Minibinder design against a bacterial Rrf2 family transcriptional regulator

The starting design is an 84-residue helical minibinder that rests its first and third helices against the target, a bacterial Rrf2 family transcriptional regulator. Every statement about binding here comes from predicted structures, and nothing has been measured.

Target sequence: MFNQTCEYAVRAAIAIARHEAGQYVLARELSRELDLPHQYLAKILQQLAKARILESSRGRLGGFRLARGAAKTRLLDIVAPFEDLRRTDQCVMGQKVCSDATACPMHDFWAAVRKRYHDELEGKTLADFVNFENSRRPA

Starting design: SFEMAFLITQVAIVLKIRDFYQEARPASKKGKEKLIKELLDFIKNQFKDLARNNPNMSKAQKKEAADMQKLLEGYAKQIYDMLQ

Predicted structure:
Amino acid sequence: MFNQTCEYAVRAAIAIARHEAGQYVLARELSRELDLPHQYLAKILQQLAKARILESSRGRLGGFRLARGAAKTRLLDIVAPFEDLRRTDQCVMGQKVCSDATACPMHDFWAAVRKRYHDELEGKTLADFVNFENSRRPA
Amino acid sequence: SFEMAFLITQVAIVLKIRDFYQEARPASKKGKEKLIKELLDFIKNQFKDLARNNPNMSKAQKKEAADMQKLLEGYAKQIYDMLQ
């Protein structure tokens, strides 16, 4: 459940960023583009607006746009409202502190995955995903 | 991109395995069986969605995703076995 919400939030933010700068995009349009349940997506978009990552217009009938430019919006900014993955001491089997003495089968795997995830969240912006299809930029 | 989508998929599944453990620990034997089936279906669907949303995956990326799916399903089953 958690990462589905974060995945949808990231996908929605990228989709908004691919529209023209400053354009409000309707939740219904994003729901169709992303093939996501409208009601669930609408809740995600409202939460991002509440966190000042998006701006909304005219409540539930309006659209959403980035509050700041795509280059100024980190992936971490989008994920942070929905999950506290920055807690590095939380293990799969509910231990507050993951150590060798309390490690579950997934201890090393999860440590590596969450480190890579956090590094990507801090190091990437929406602009990094909007421009990858731009044929004017050399690879 | 595939790399970020792949990481999100892995994080999603790990946290779902954590939710499974919390729910399955107090459950009956039949409840645990239902929960593990639901978890394995969730993992399968996550990798189906990864492929759907990234249609340009290379052969190497497809193999990497398939190997990761097997690994995560293995962890899920291992944790289920620990609850028996």

Binder helix 1 runs L7, V11, V14 and L15 along a largely hydrophobic target surface that includes M106, F109, W110 and Y117. Further along, binder R18 and Y21 reach the target loop carrying Q90, V92 and M93. Helix 3 covers target P105, M106 and F109. Each design below mutates the binder of the best design so far and is compared with it.

The first design, Q10→G, brings a large loss of predicted affinity. In helix 1, Q10 only grazes target F109, V113 and R116, yet the glycine variant cannot be placed on the target with confidence. Glycine favors flexibility over helical structure, so it may unsettle a helix that carries much of the interface. Q10 stays.

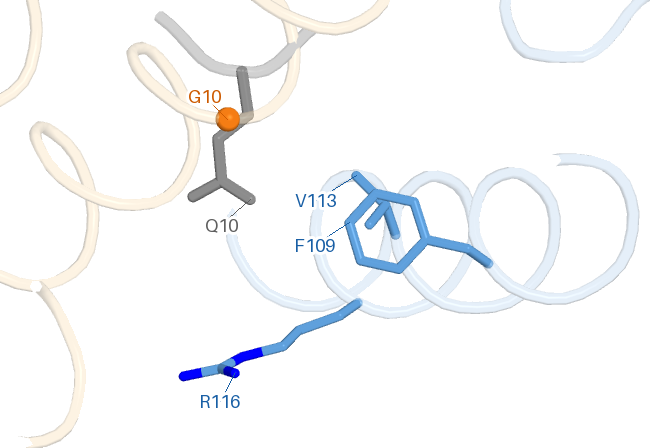
Q10→G beside target F109, V113 and R116, with the old side chain in gray, the new one in orange and target residues in blue. In every panel, a dashed line is a polar contact in that particular model; a bond that most other predictions lack is treated as absent in the text.

The A12→Y variant is predicted to engage the target about as strongly as the starting design. The helix 1 alanine hardly reaches target N3, whereas tyrosine lies against F2 and N3 and hydrogen bonds to the N3 backbone. These added contacts at the target's N-terminus bring no evident benefit, and alanine is kept.

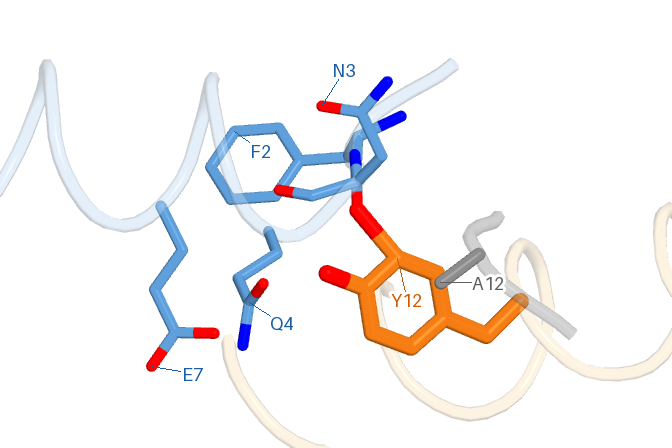
A12→Y with target F2, N3, Q4 and E7.

For Q78→I, the predicted outcome is a large loss of affinity. Q78 in helix 3 rests against target P105, and with isoleucine no reliable binding pose emerges. A β-branched, nonpolar side chain may fit poorly here, although that lone contact does not explain so large an effect. The mutation is dropped.

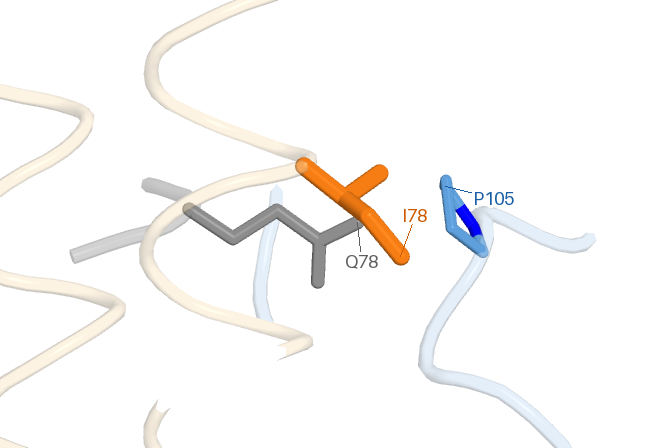
Q78→I with target P105.

The model estimates that M68→F leaves binding essentially unchanged. Both side chains reach from helix 3 to target F109, so an aromatic partner for that ring appears to offer nothing over a flexible aliphatic one. M68 stays.

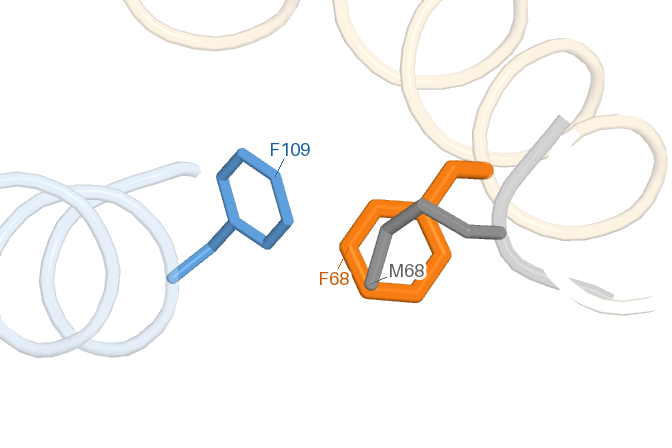
M68→F with target F109.

For the L15→I variant, the predicted strength of binding holds steady. Leucine in helix 1 touches target W110, while isoleucine touches target M1 instead. One hydrophobic contact replaces another, and the mutation is not carried forward.

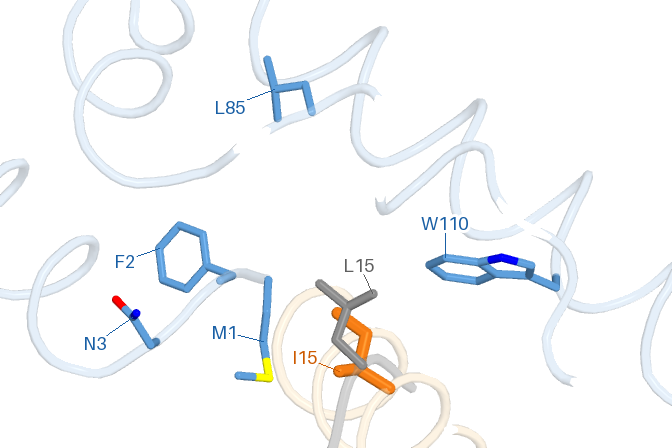
L15→I with target M1, F2, N3, L85 and W110.

The Q46→R variant shows improved predicted binding. Q46 in helix 2 has no consistent contact with the target, but the longer arginine reaches target N3, and binder D49 gains a hydrogen bond to target Q4. The gain plausibly comes from drawing helix 2 into the interface at this polar patch. This becomes the best design so far.

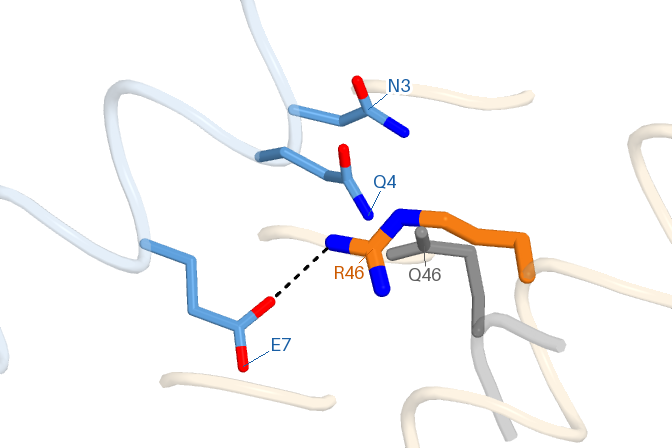
Q46→R with target N3, Q4 and E7.

Combining V11→M and R46→Y gives a loss of predicted affinity. Binder V11 sits against target F2, W110 and Y117, and methionine keeps the latter two while trading F2 for V113. Tyrosine at 46 loses arginine's contact with target N3. The whole binder shifts, with its I8 leaving target N3 and E7 for M1. Either extra length at 11 or the loss of arginine could be responsible, and neither mutation is kept.

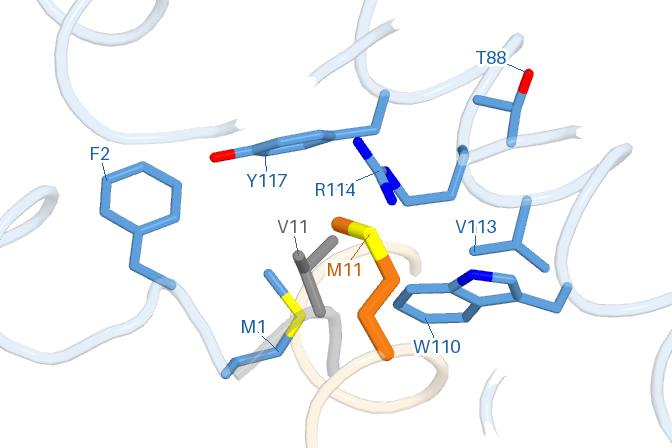
V11→M with target F2, W110, V113 and Y117 among the surrounding residues.

The I8→M variant is predicted to bind more strongly than the best design so far. Isoleucine in helix 1 touches target N3 and E7, while methionine reaches F2, C6, E7 and Y117. Its longer, unbranched chain seems to fit better between the target's N-terminal helix and the helix bearing Y117. M8 is carried forward alongside R46.

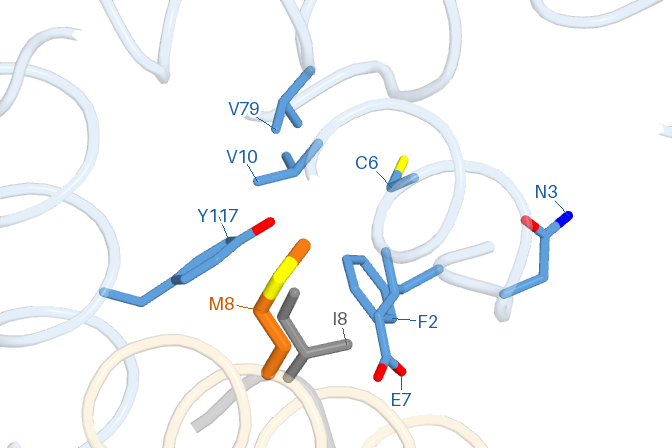
I8→M with target F2, N3, C6, E7 and Y117.

For M4→L together with L15→F, the predicted outcome is a gain of affinity. Near the start of helix 1, leucine keeps methionine's contact with target L75 and exchanges charged E120 for hydrophobic F129. At 15, phenylalanine keeps target W110, leaves F2 and extends to R87 and T88. Binder V14 loses its contact with target M106. Better nonpolar packing at either position could explain the gain, and the two effects cannot be separated. Both mutations join the best design so far.

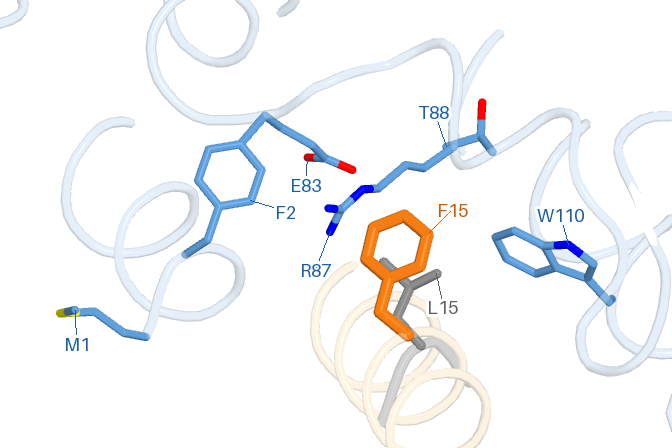
L15→F with target F2, E83, R87, T88 and W110.

The model estimates that V11→D greatly weakens binding. Valine nestles against target W110 and Y117. Aspartate retains Y117 and forms a salt bridge with target R114, but it loses W110, and binder R18 gives up its hydrogen bonds to target Q90 and the R87 backbone. The ion pair probably cannot repay the cost of placing a charge among aromatic rings. V11 stays.

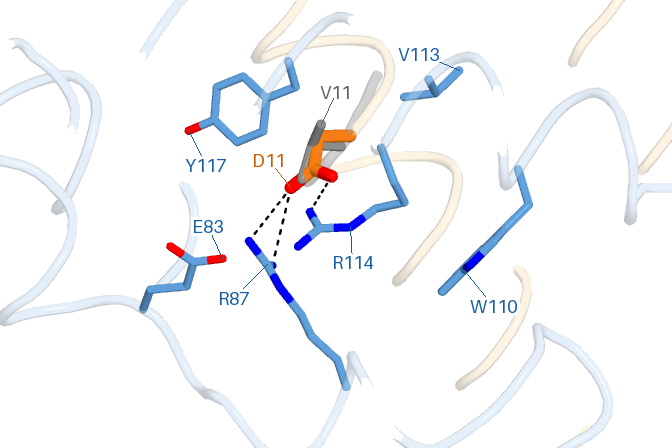
V11→D with target W110, V113, R114 and Y117.

For the F42→W variant, predicted binding strength remains about level. F42 in helix 2 only brushes target N3, and tryptophan makes no lasting contact. Binder R18 also loses its hydrogen bond to the backbone of target R87, at no apparent cost. F42 is retained.

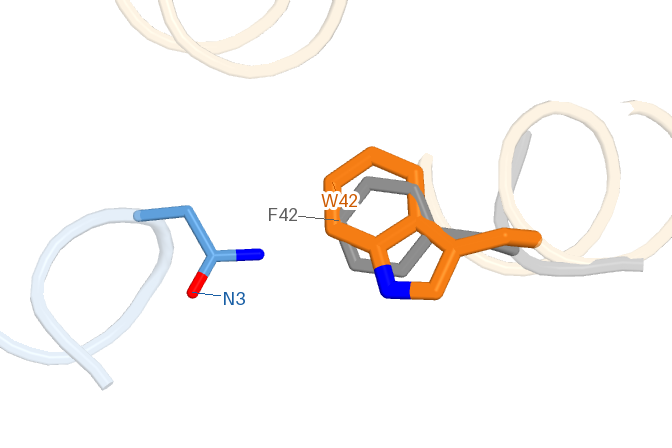
F42→W with target N3.

The M8→I variant, which restores the original residue, shows reduced predicted binding. Methionine now contacts target C6 and E7, and isoleucine keeps E7 but touches F2 in place of C6. Binder N53 also parts from target R11, while binder R18 gains a hydrogen bond to the backbone of target C91. Methionine is thus favored in two different backgrounds, plausibly because it reaches C6, and it stays.

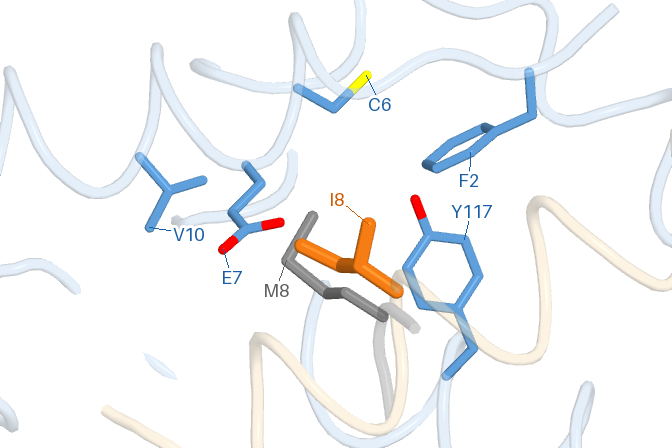
M8→I with target F2, C6, E7, V10 and Y117.

R18→Q yields a gain in predicted affinity. Arginine in helix 1 hydrogen bonds to the backbone of target R87 and Q90 and to the Q90 side chain, while lying against V92. Glutamine keeps the backbone bonds and V92, and its side-chain partner becomes R87. The binder's F15 backbone also bonds to target R87, and binder I17 reaches target V92, although binder V14 loses target F109. Removing a positive charge beside the target's arginine may let this loop settle against the binder. This is the new best design so far.

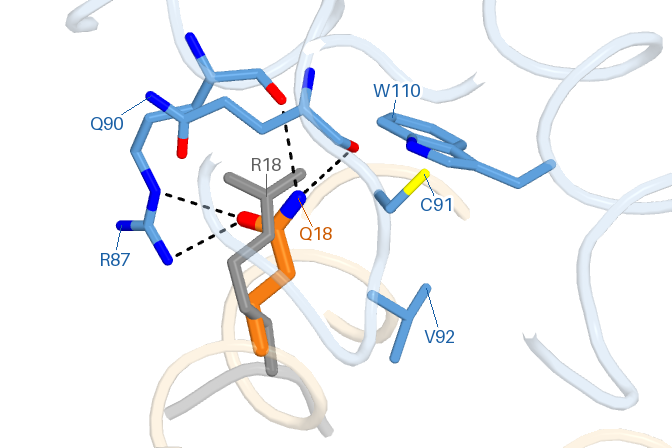
R18→Q with target R87, Q90, C91, V92 and W110.

The F42→Y variant is expected to engage the target as strongly as the best design so far. Phenylalanine here touches target N3, whereas tyrosine only skims F2, and binder M8 picks up target V10. With all three aromatic residues faring alike, position 42 looks peripheral. Phenylalanine stays.

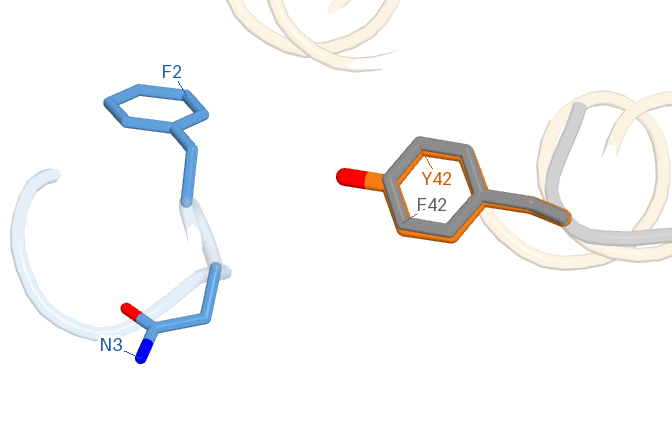
F42→Y with target F2 and N3.

For Q18→A with Y21→R, the predicted outcome is a loss of affinity. Alanine touches target V92 and M93 but makes none of glutamine's hydrogen bonds. Arginine at 21, also in helix 1, contacts target M93 as tyrosine does. Binder V14 gains contacts, while binder I17, I79 and M82 lose target V92, M106 and M93, respectively. The cause could be too little bulk at 18, a charge replacing the ring at 21, or both. Neither mutation is kept.

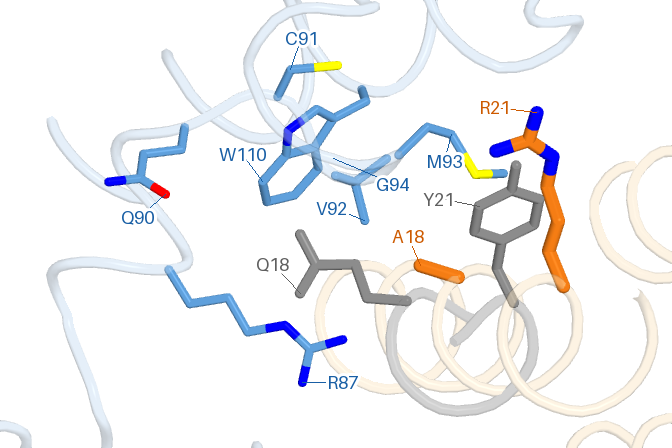
Q18→A and Y21→R with target R87, Q90, V92, M93 and W110.

The model estimates that Q18→M makes little difference to binding. Methionine gives up the hydrogen bonds to target R87 and Q90 and instead fits against Q90, V92 and W110. Packing can apparently substitute for those bonds, which suggests that glutamine's advantage over arginine lies in being neutral and moderately sized. Q18 is retained.

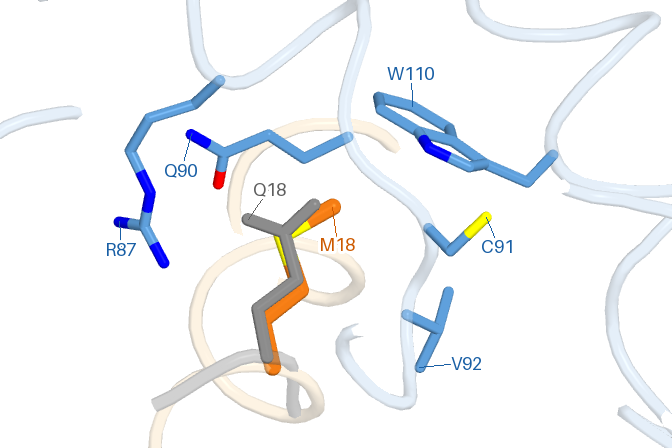
Q18→M with target R87, Q90, V92 and W110.

For the V14→E variant, the predicted strength of binding falls sharply. Valine in helix 1 lies against target W110. Glutamate still touches it, reaches V92 and forms a salt bridge with target R114, and binder E3 pairs with target R116. However, binder V11 and F15 both lose W110, and binder I17 loses target M106. As at position 11, a carboxylate seems to disrupt the hydrophobic center by more than salt bridges can offset. V14 stays.

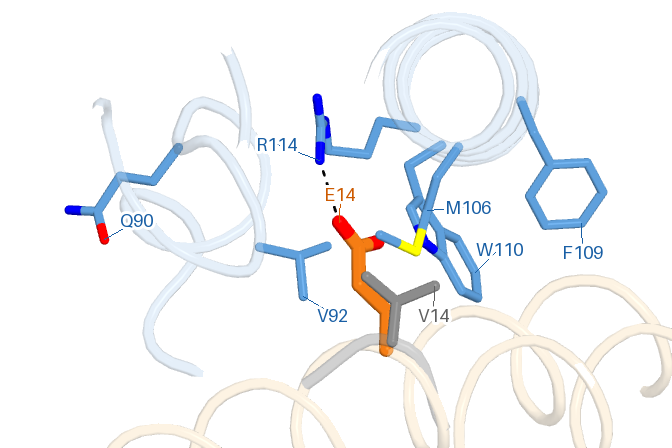
V14→E with target V92, M106, F109, W110 and R114.

The S1→W variant shows greatly reduced predicted binding. Serine, in the loop at the binder's N-terminus, makes only glancing contact with target F129, while tryptophan lies against target R11 and I14. The bulky ring may interfere with how helix 1 sits, but the contacts alone do not account for the drop. S1 is kept.

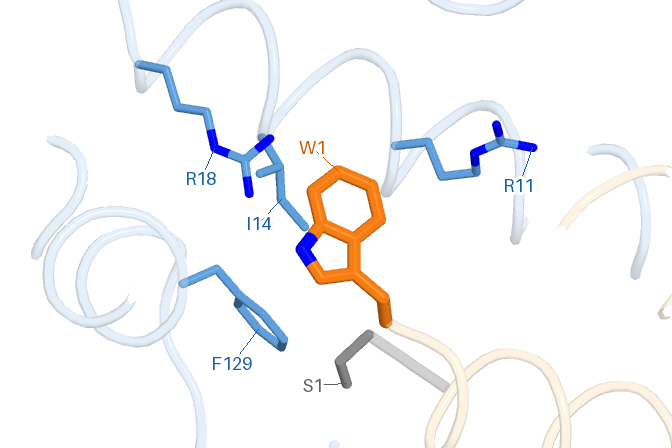
S1→W with target R11, I14, R18 and F129.

The best design overall is the one made by R18→Q, which also carries M4→L, I8→M, L15→F and Q46→R. It is predicted to bind far better than the starting design, and its interface is modelled with confidence.

Final design: SFELAFLMTQVAIVFKIQDFYQEARPASKKGKEKLIKELLDFIKNRFKDLARNNPNMSKAQKKEAADMQKLLEGYAKQIYDMLQ

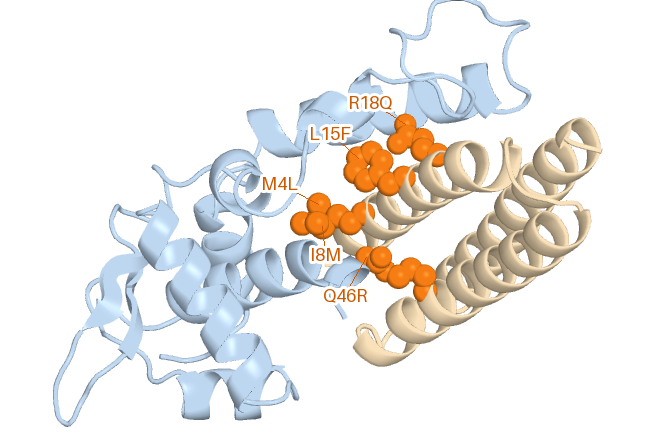
The whole final complex, with the target in pale blue, the binder in pale orange and side chains that differ from the start as orange spheres.

The predictions favor a hydrophobic face on binder helix 1, with compact valines at 11 and 14 against target W110 and methionine at 8 reaching target C6. Leucine at 4 and phenylalanine at 15 are favored as a pair, meeting target L75 and F129 at one end and R87, T88 and W110 at the other. Position 18 does best with a neutral, medium-length side chain, either glutamine or methionine, beside the target's R87 to V92 segment.

Around that core, the predictions favor arginine at binder position 46, which in the final model forms a salt bridge with target E7 and hydrogen bonds to the N3 backbone. Binder D19, D49 and N53 add polar links to target R87, Q4 and R11, respectively. Helix 3 covers target M93, P105, M106 and F109 with mostly nonpolar side chains, including Y75, I79 and M82.

The predictions disfavor acidic residues at binder positions 11 and 14, even when they form salt bridges, along with glycine at 10, isoleucine at 78 and tryptophan at 1. The aromatic substitutions at 12, 42 and 68 bring no predicted benefit.